Q: What is the target, and where does the binder sit on it?

A: It is a HicB family antitoxin from a Paenibacillus toxin-antitoxin system. The modelled site spans a helical stretch with both acidic and hydrophobic side chains, neighbouring strands, and nearby loops.

Q: Here is the target sequence: MEKDIDYYMSLPYTQRVNRVEDEDGAYFFAKIEELPGCHTDGNTAEEAIVELQQVMRDYLEVKLEMGASIPEPTGLPSGKFPLRLPKSLHAELQQMAAREEVSLNQLMVYILAKAAGSGSNEEAAALN

And here is the starting design, an 82-residue minibinder: SEREREKKELVENIEEAFNAALAQGKTKEEVTVEDVLEYLRKKAKRGGRKGILGKIAKAAKKGHPSLFELYIERFLQQARAQ

Structure prediction before any mutation:
Amino acid sequence: MEKDIDYYMSLPYTQRVNRVEDEDGAYFFAKIEELPGCHTDGNTAEEAIVELQQVMRDYLEVKLEMGASIPEPTGLPSGKFPLRLPKSLHAELQQMAAREEVSLNQLMVYILAKAAGSGSNEEAAALN
Amino acid sequence: SEREREKKELVENIEEAFNAALAQGKTKEEVTVEDVLEYLRKKAKRGGRKGILGKIAKAAKKGHPSLFELYIERFLQQARAQ
Repeated sequence: MEKDIDYYMSLPYTQRVNRVEDEDGAYFFAKIEELPGCHTDGNTAEEAIVELQQVMRDYLEVKLEMGASIPEPTGLPSGKFPLRLPKSLHAELQQMAAREEVSLNQLMVYILAKAAGSGSNEEAAALN
Repeated sequence: SEREREKKELVENIEEAFNAALAQGKTKEEVTVEDVLEYLRKKAKRGGRKGILGKIAKAAKKGHPSLFELYIERFLQQARAQ
């Protein structure tokens, strides 16, 4: 029930390691993608990854002590993003939603799900 | 351990920066993470680049958010709660 350091350390967080060159030479930068500020560097990729584990423990310890929220890794996007629409299309969708007695968001989800589920294979074949 | 020595050194430097901000007339509620980071960057430039100050200066030059900001936030939260 309570989420402690061991709980978070067991989650499938995404580790990234990049070689970086700057005016002082080359080094390896390692981070946990889902945890802003949880990163370190090292002289080799292996050193950076090993150090990252201890940095991650320290990071989580501070976050838990402060009672701060801790992002958990997910295999999926949030499902939220900004969408800009032409004014006339926006008005049309609102009228459609009203006629179907659903929210605009519900109508958009239905339309997008139908297009994503039914069109990708047929559309690709037809267009080739 | 070496990691524990670095963490202790970091906390000591954060406390120094905090006290310097108070000495300049800020209340504990007015001291920001940026105030502390700037103090530490300036201290590193004055030739204190070894150890943890060198790491702070390098991270600040790269513009990466860091564990250092979390340690500062924790210190400020604790200081304001007193």

How is each mutant judged?

A: It is compared with the reference, the best design so far, on which it is built. All structures and effects on binding are computational predictions, not measurements.

Q: Binder K7, in helix 1, lies against target D58 and forms a salt bridge with it. Should I prioritize K7→H?

A: No, predicted binding falls. H7 has no steady contact with the target. Histidine is shorter and mostly uncharged, so it probably cannot replace lysine opposite this acid.

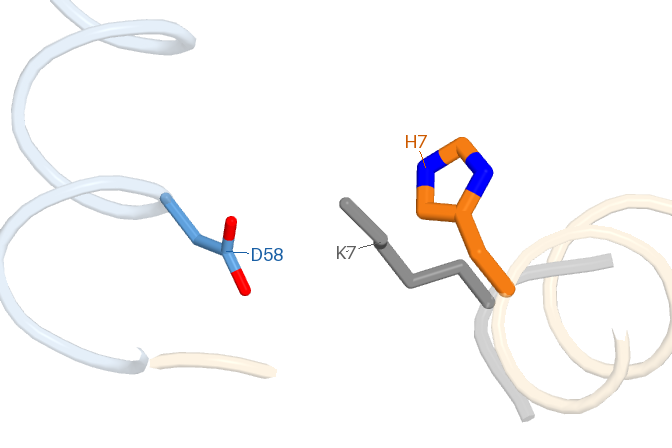
Binder K7→H near target D58, with the old side chain gray, the new one orange and target residues blue. Each close-up shows one of several predicted models, with close polar atoms joined by dashes; the text goes by what most predictions agree on, which may be fewer bonds.

Q: Binder R74, in helix 4, rests on target V62 and M66 and pairs with E65. Does R74→G tend to improve or spoil binding?

A: It is predicted to spoil it badly. The mutant has no reliable bound position, so its contacts cannot be read. Glycine removes both the charge and the hydrocarbon stem, and may also loosen the helix.

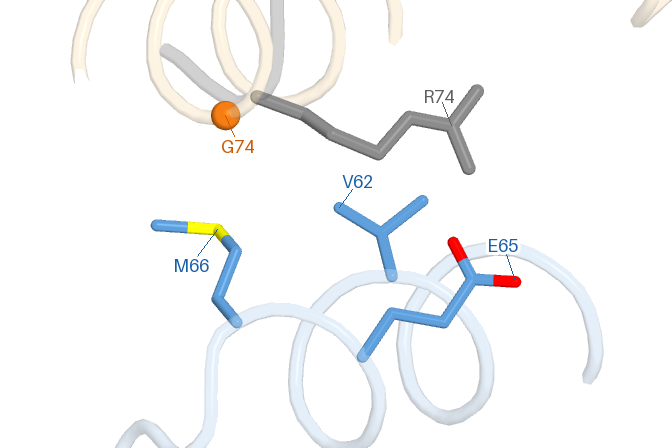
Binder R74→G with target V62, E65 and M66.

Q: Binder R3, in helix 1, forms salt bridges with target E51 and D58 and touches Q54. After R3→K, how well does the binder bind?

A: Less well, by prediction. K3 keeps target E51 and Q54 but loses D58. Arginine's broad charged tip seems able to span two acids where lysine serves only one.

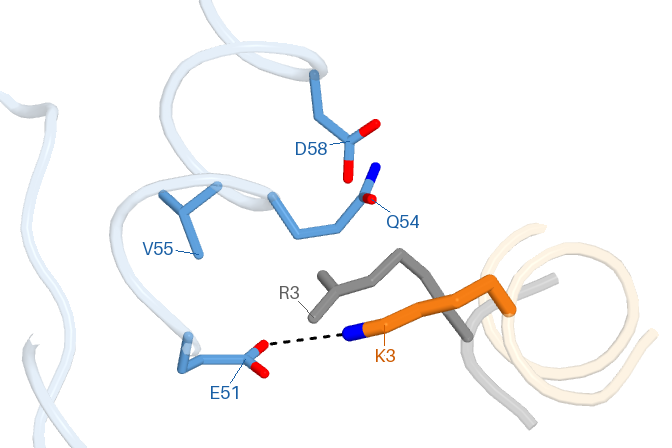
Binder R3→K with target E51, Q54, V55 and D58.

Q: Binder Y71, in helix 4, leans on target V62. Is Y71→T worth prioritizing?

A: No, computed binding drops. T71 only grazes target V62, although binder R74 adds packing against target E65. Threonine is probably too short to cover the valine as the ring does.

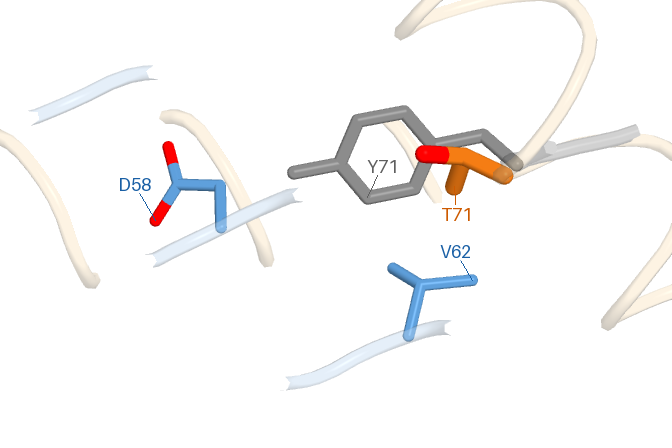
Binder Y71→T with target D58 and V62.

Q: Binder L67, also in helix 4, sits against target D58. Does L67→N help or harm?

A: It is expected to harm binding greatly. N67 hardly reaches target G37 and V55, while binder H64 trades packing on target H39 for a hydrogen bond to Y27. A polar amide likely suits this partly hydrophobic surface poorly.

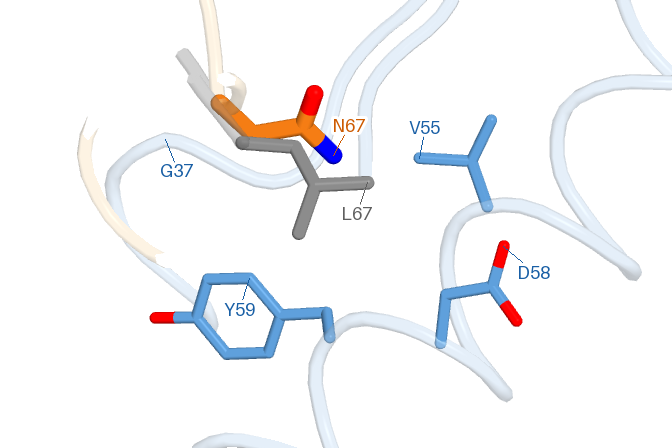
Binder L67→N with target G37, V55, D58 and Y59.

Q: Binder R41, in helix 2, has no steady target contact, and K62, in helix 3, touches target Y27. How is binding after R41→V and K62→R together?

A: It is predicted to be better, and this mutant becomes the reference. Binder R62 keeps target Y27 and adds a salt bridge to D41, while binder L67 gains target V55. Binder V41 makes no lasting contact. The new bridge is a plausible cause, but neither change is tested alone.

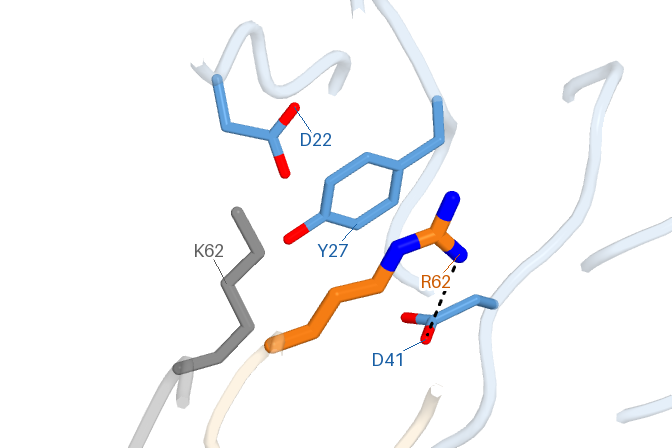
Binder K62→R with target D22, Y27 and D41.

Q: Binder S66, in helix 4, touches target G37 and hydrogen-bonds to H39. Should I prioritize S66→G?

A: Yes, predicted binding rises, and the change is carried forward. G66 only brushes those two residues, but binder L67 gains packing on target D58, and binder Q77 hydrogen-bonds to the backbone of target M66. Binder K7 loses a salt bridge to target E61, and binder E73 leaves target M66. Removing the side chain may let the helix settle more favorably.

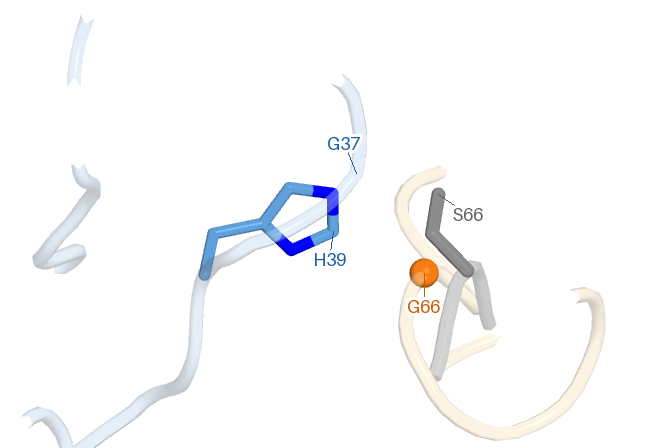
Binder S66→G with target G37 and H39.

Q: Binder R62 now pairs with target D22 and D41 and lies on Y27. Binder H64, in a loop, touches target F29 and H39 and hydrogen-bonds to D41. Do R62→F and H64→M together improve or spoil binding?

A: They spoil it severely in the prediction. F62 rests on target V20, Y27 and F29 without the salt bridges, and M64 has no stable contact. Binder K58 and K61 pick up target D41 and D22, but binder Q77 and Q78 lose contacts with target M66 and E65. Losing the polar anchors probably shifts the binder, though the blame cannot be divided between the changes.

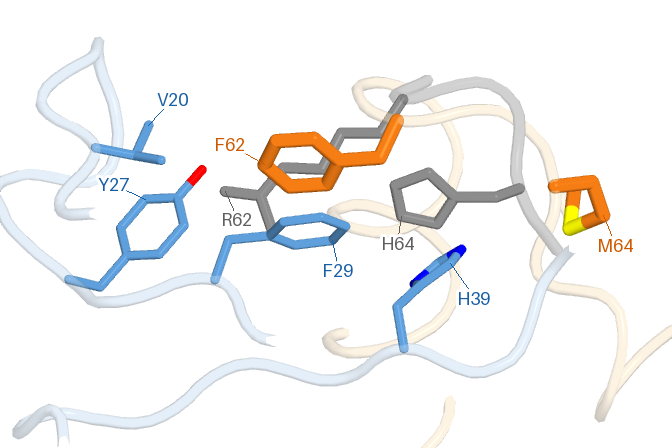
Binder R62→F and H64→M with target V20, Y27, F29 and H39, the old binder laid onto the new pose.

Q: Binder L67 now contacts target V55, D58 and Y59, and binder R74 still holds target V62, E65 and M66. How is binding after L67→F with R74→A?

A: It is computed to be weaker. F67 keeps leucine's partners and adds a backbone-to-backbone hydrogen bond with target G37, and binder K7 regains target E61. However, A74 touches only target M66, and binder Q78 also lets go of target E65. Those losses may outweigh the gains, but phenylalanine's own effect is unknown.

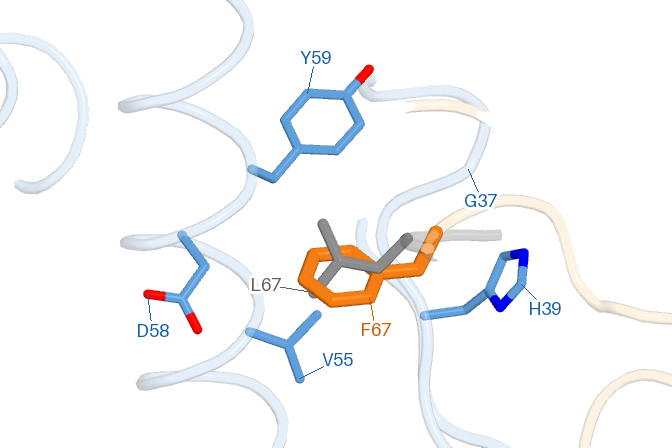
Binder L67→F with target G37, H39, V55, D58 and Y59.

Q: Binder R3 still bridges target E51 and D58. Does R3→Y deserve priority?

A: No, predicted binding falls sharply. Y3 lies against target Q54 and D58 and hydrogen-bonds to D58, but both salt bridges are gone. A neutral ring appears to be a poor substitute for a charge between two acids.

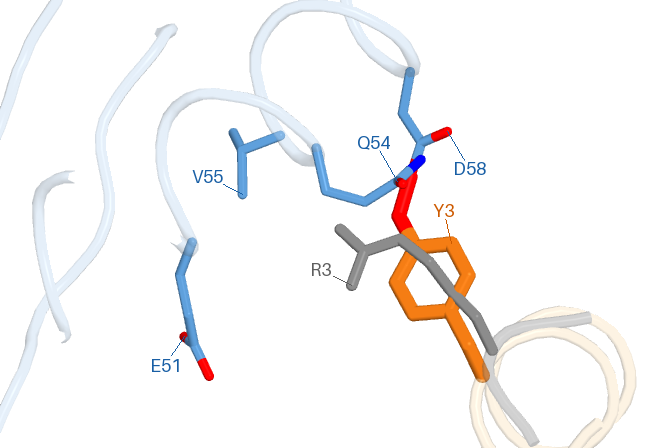
Binder R3→Y with target E51, Q54, V55 and D58.

Q: Does binder R62→H, replacing the arginine that meets target D22, Y27 and D41, help or harm?

A: It harms modelled binding. H62 touches target F29 instead, and binder H64 loses target F29, H39 and D41. Binder R49 and K58 form salt bridges to target D24 and D41 respectively, but these apparently do not make up for the disruption along the strands.

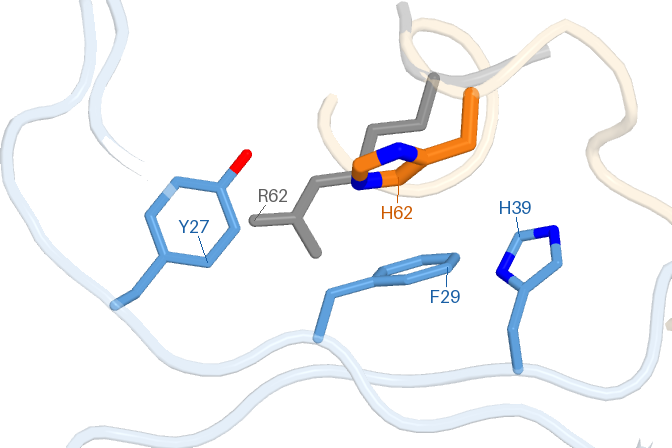
Binder R62→H with target Y27, F29 and H39, the old binder laid onto the new pose.

Q: Binder P65, at the start of helix 4, only skims target H39. After P65→S, how well does the binder bind?

A: Better, by prediction, so this is the new reference. S65 also just skims target H39. Its neighbour H64 swaps packing on that residue for a backbone hydrogen bond and gains packing on target Y27 and D41, while binder Q77 loses its hydrogen bond to target M66. Replacing rigid proline may free the loop to fit the strands.

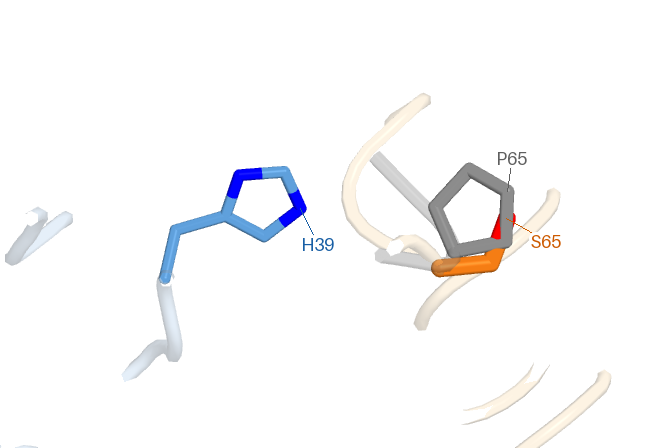
Binder P65→S with target H39.

Q: In this reference, binder R62 retains target D22, Y27 and D41. Should I prioritize R62→V?

A: No, expected binding drops steeply. Valine scarcely reaches any of the three, and binder H64 loses its backbone hydrogen bond to target H39. A short, neutral side chain presumably lacks both the reach and the charge for this spot.

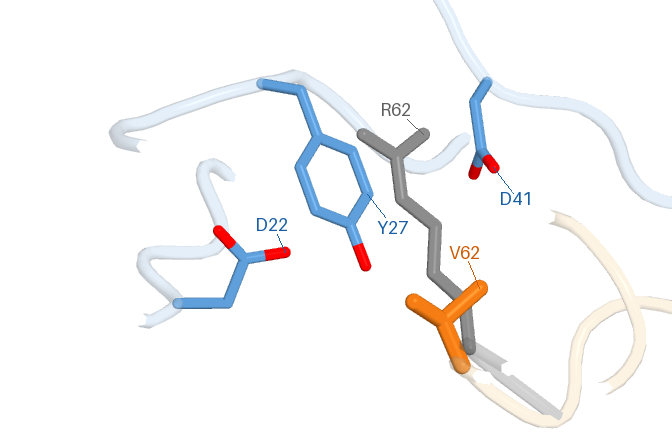
Binder R62→V with target D22, Y27 and D41.

Q: Binder L67 nestles against target V55, D58 and Y59. Does L67→I improve or spoil binding?

A: It seems to do neither in the prediction, and the reference keeps leucine. I67 touches the same three residues. Together with the asparagine mutant, this suggests that hydrophobic character matters more than exact branching.

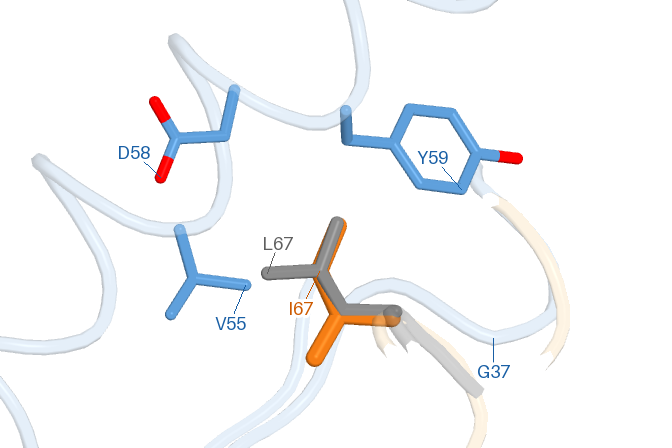
Binder L67→I with target G37, V55, D58 and Y59.

Q: Binder Q77, in helix 4, rests on target M66. How is binding after Q77→L?

A: It is predicted to be about the same, so glutamine stays. L77 makes only glancing contact with target M66, which suggests that this packing at the edge of the site contributes little.

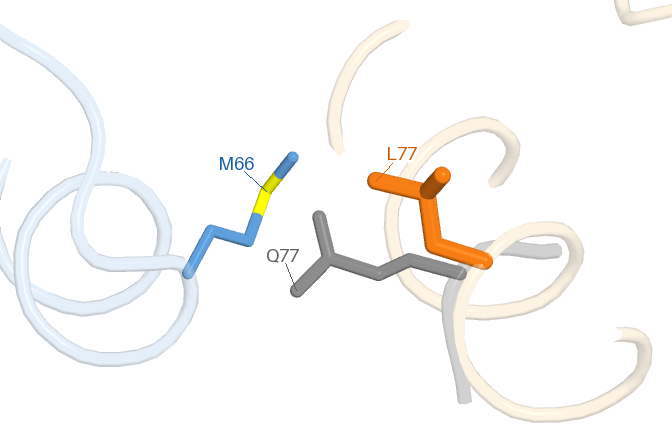
Binder Q77→L with target M66.

Q: What about binder R62→L, at the position that pairs with target D22 and D41 and lies on Y27? Is it a priority?

A: No, computed binding is much weaker. L62 keeps only target Y27. Binder H64 and G66 lose their backbone hydrogen bonds to target H39, and H64 stops packing on target D41, which now pairs with binder K58. Hydrophobic contact alone seems unable to hold this region in place.

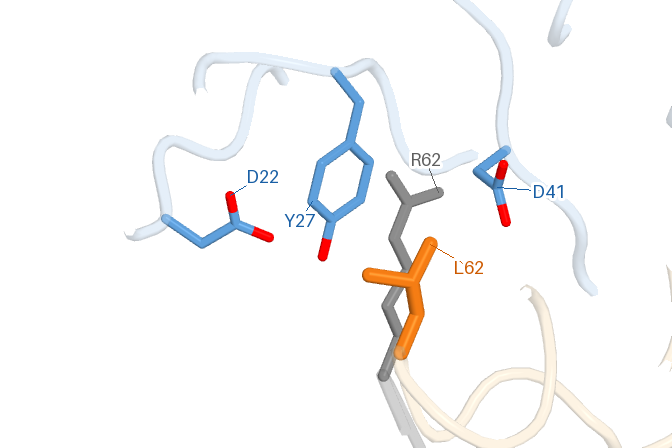
Binder R62→L with target D22, Y27 and D41.

Q: Binder R3 bridges target E51 and D58, and binder R62 bridges target D22 and D41. Do R3→Q and R62→N together help or harm?

A: They are predicted to harm binding greatly. Q3 just grazes target Q54. N62 touches target Y27 and hydrogen-bonds to D41, and binder H64 loses its backbone bond to target H39. Neutral amides probably cannot replace the salt bridges, though each change's share is unknown.

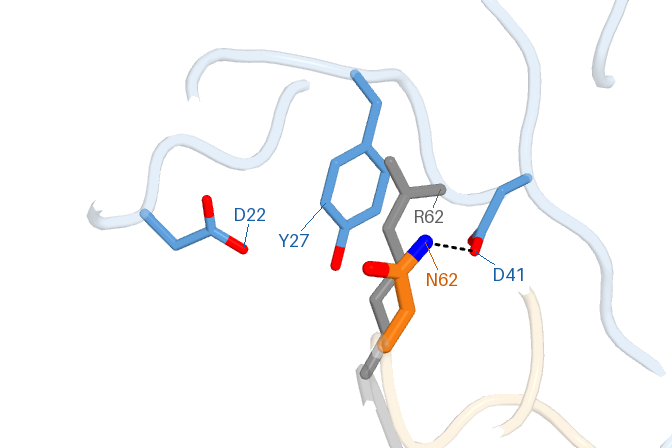
Binder R62→N with target D22, Y27 and D41.

Q: Binder R3 meets target E51, Q54 and D58, and binder R74 meets target V62, E65 and M66. After R3→F with R74→A, how well does the binder bind?

A: Less well, according to the prediction. F3 keeps only target D58, and A74 only target M66. Binder Q78 loses its hydrogen bond to target E65, while binder Q77 regains one to the backbone of target M66. Lost charge pairing is the likely cost. The contacts do not explain why the drop is milder than for R3→Y alone.

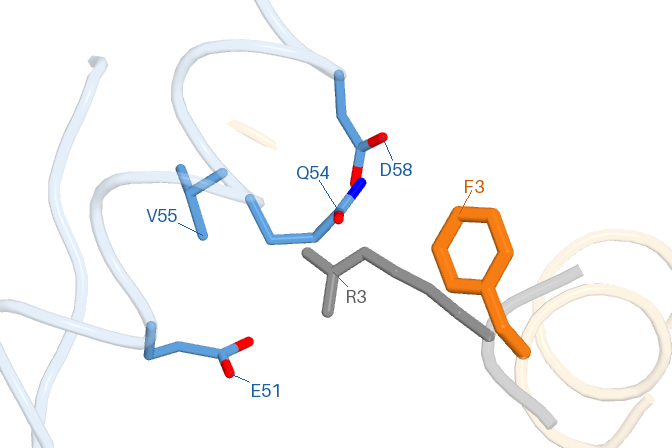
Binder R3→F with target E51, Q54, V55 and D58.

Q: Which design ranks best overall?

A: The one carrying R41→V, K62→R, P65→S and S66→G. It is predicted to bind far better than the start, and its interface is modelled with confidence.

Its sequence is: SEREREKKELVENIEEAFNAALAQGKTKEEVTVEDVLEYLVKKAKRGGRKGILGKIAKAAKRGHSGLFELYIERFLQQARAQ

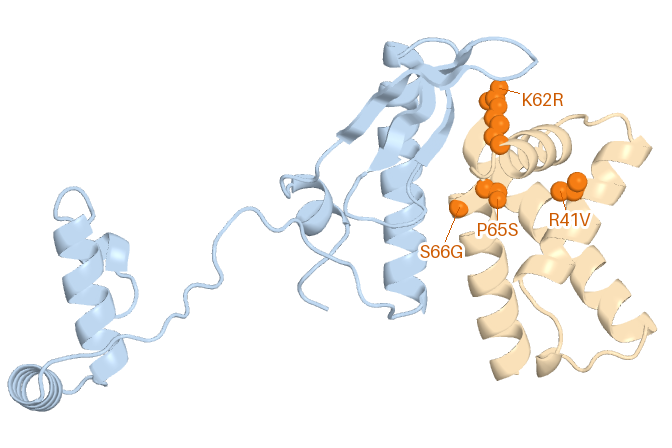
The whole final complex, with the target pale blue, the binder pale orange and side chains that differ from the start as orange spheres.

Q: So what does this target want from a binder?

A: The predictions favor long, positive side chains facing its acids: binder R3 at target E51 and D58, binder K7 at target D58, binder R62 at target D22 and D41, and binder R74 at target E65. Even lysine falls short at position 3.

Against the target's helical surface, they favor leucine or isoleucine at binder position 67, and tyrosine over threonine at 71. Binder L70 also packs there, and binder K61 pairs with target E23 and D24, but neither is varied. Where helix 4 begins, they favor serine at 65 and glycine at 66, with binder H64 lying along the strands and backbone hydrogen bonds reaching target H39.

They disfavor neutral replacements for the interface arginines, whether aromatic, aliphatic or polar, as well as histidine at binder position 7, asparagine at 67 and glycine at 74.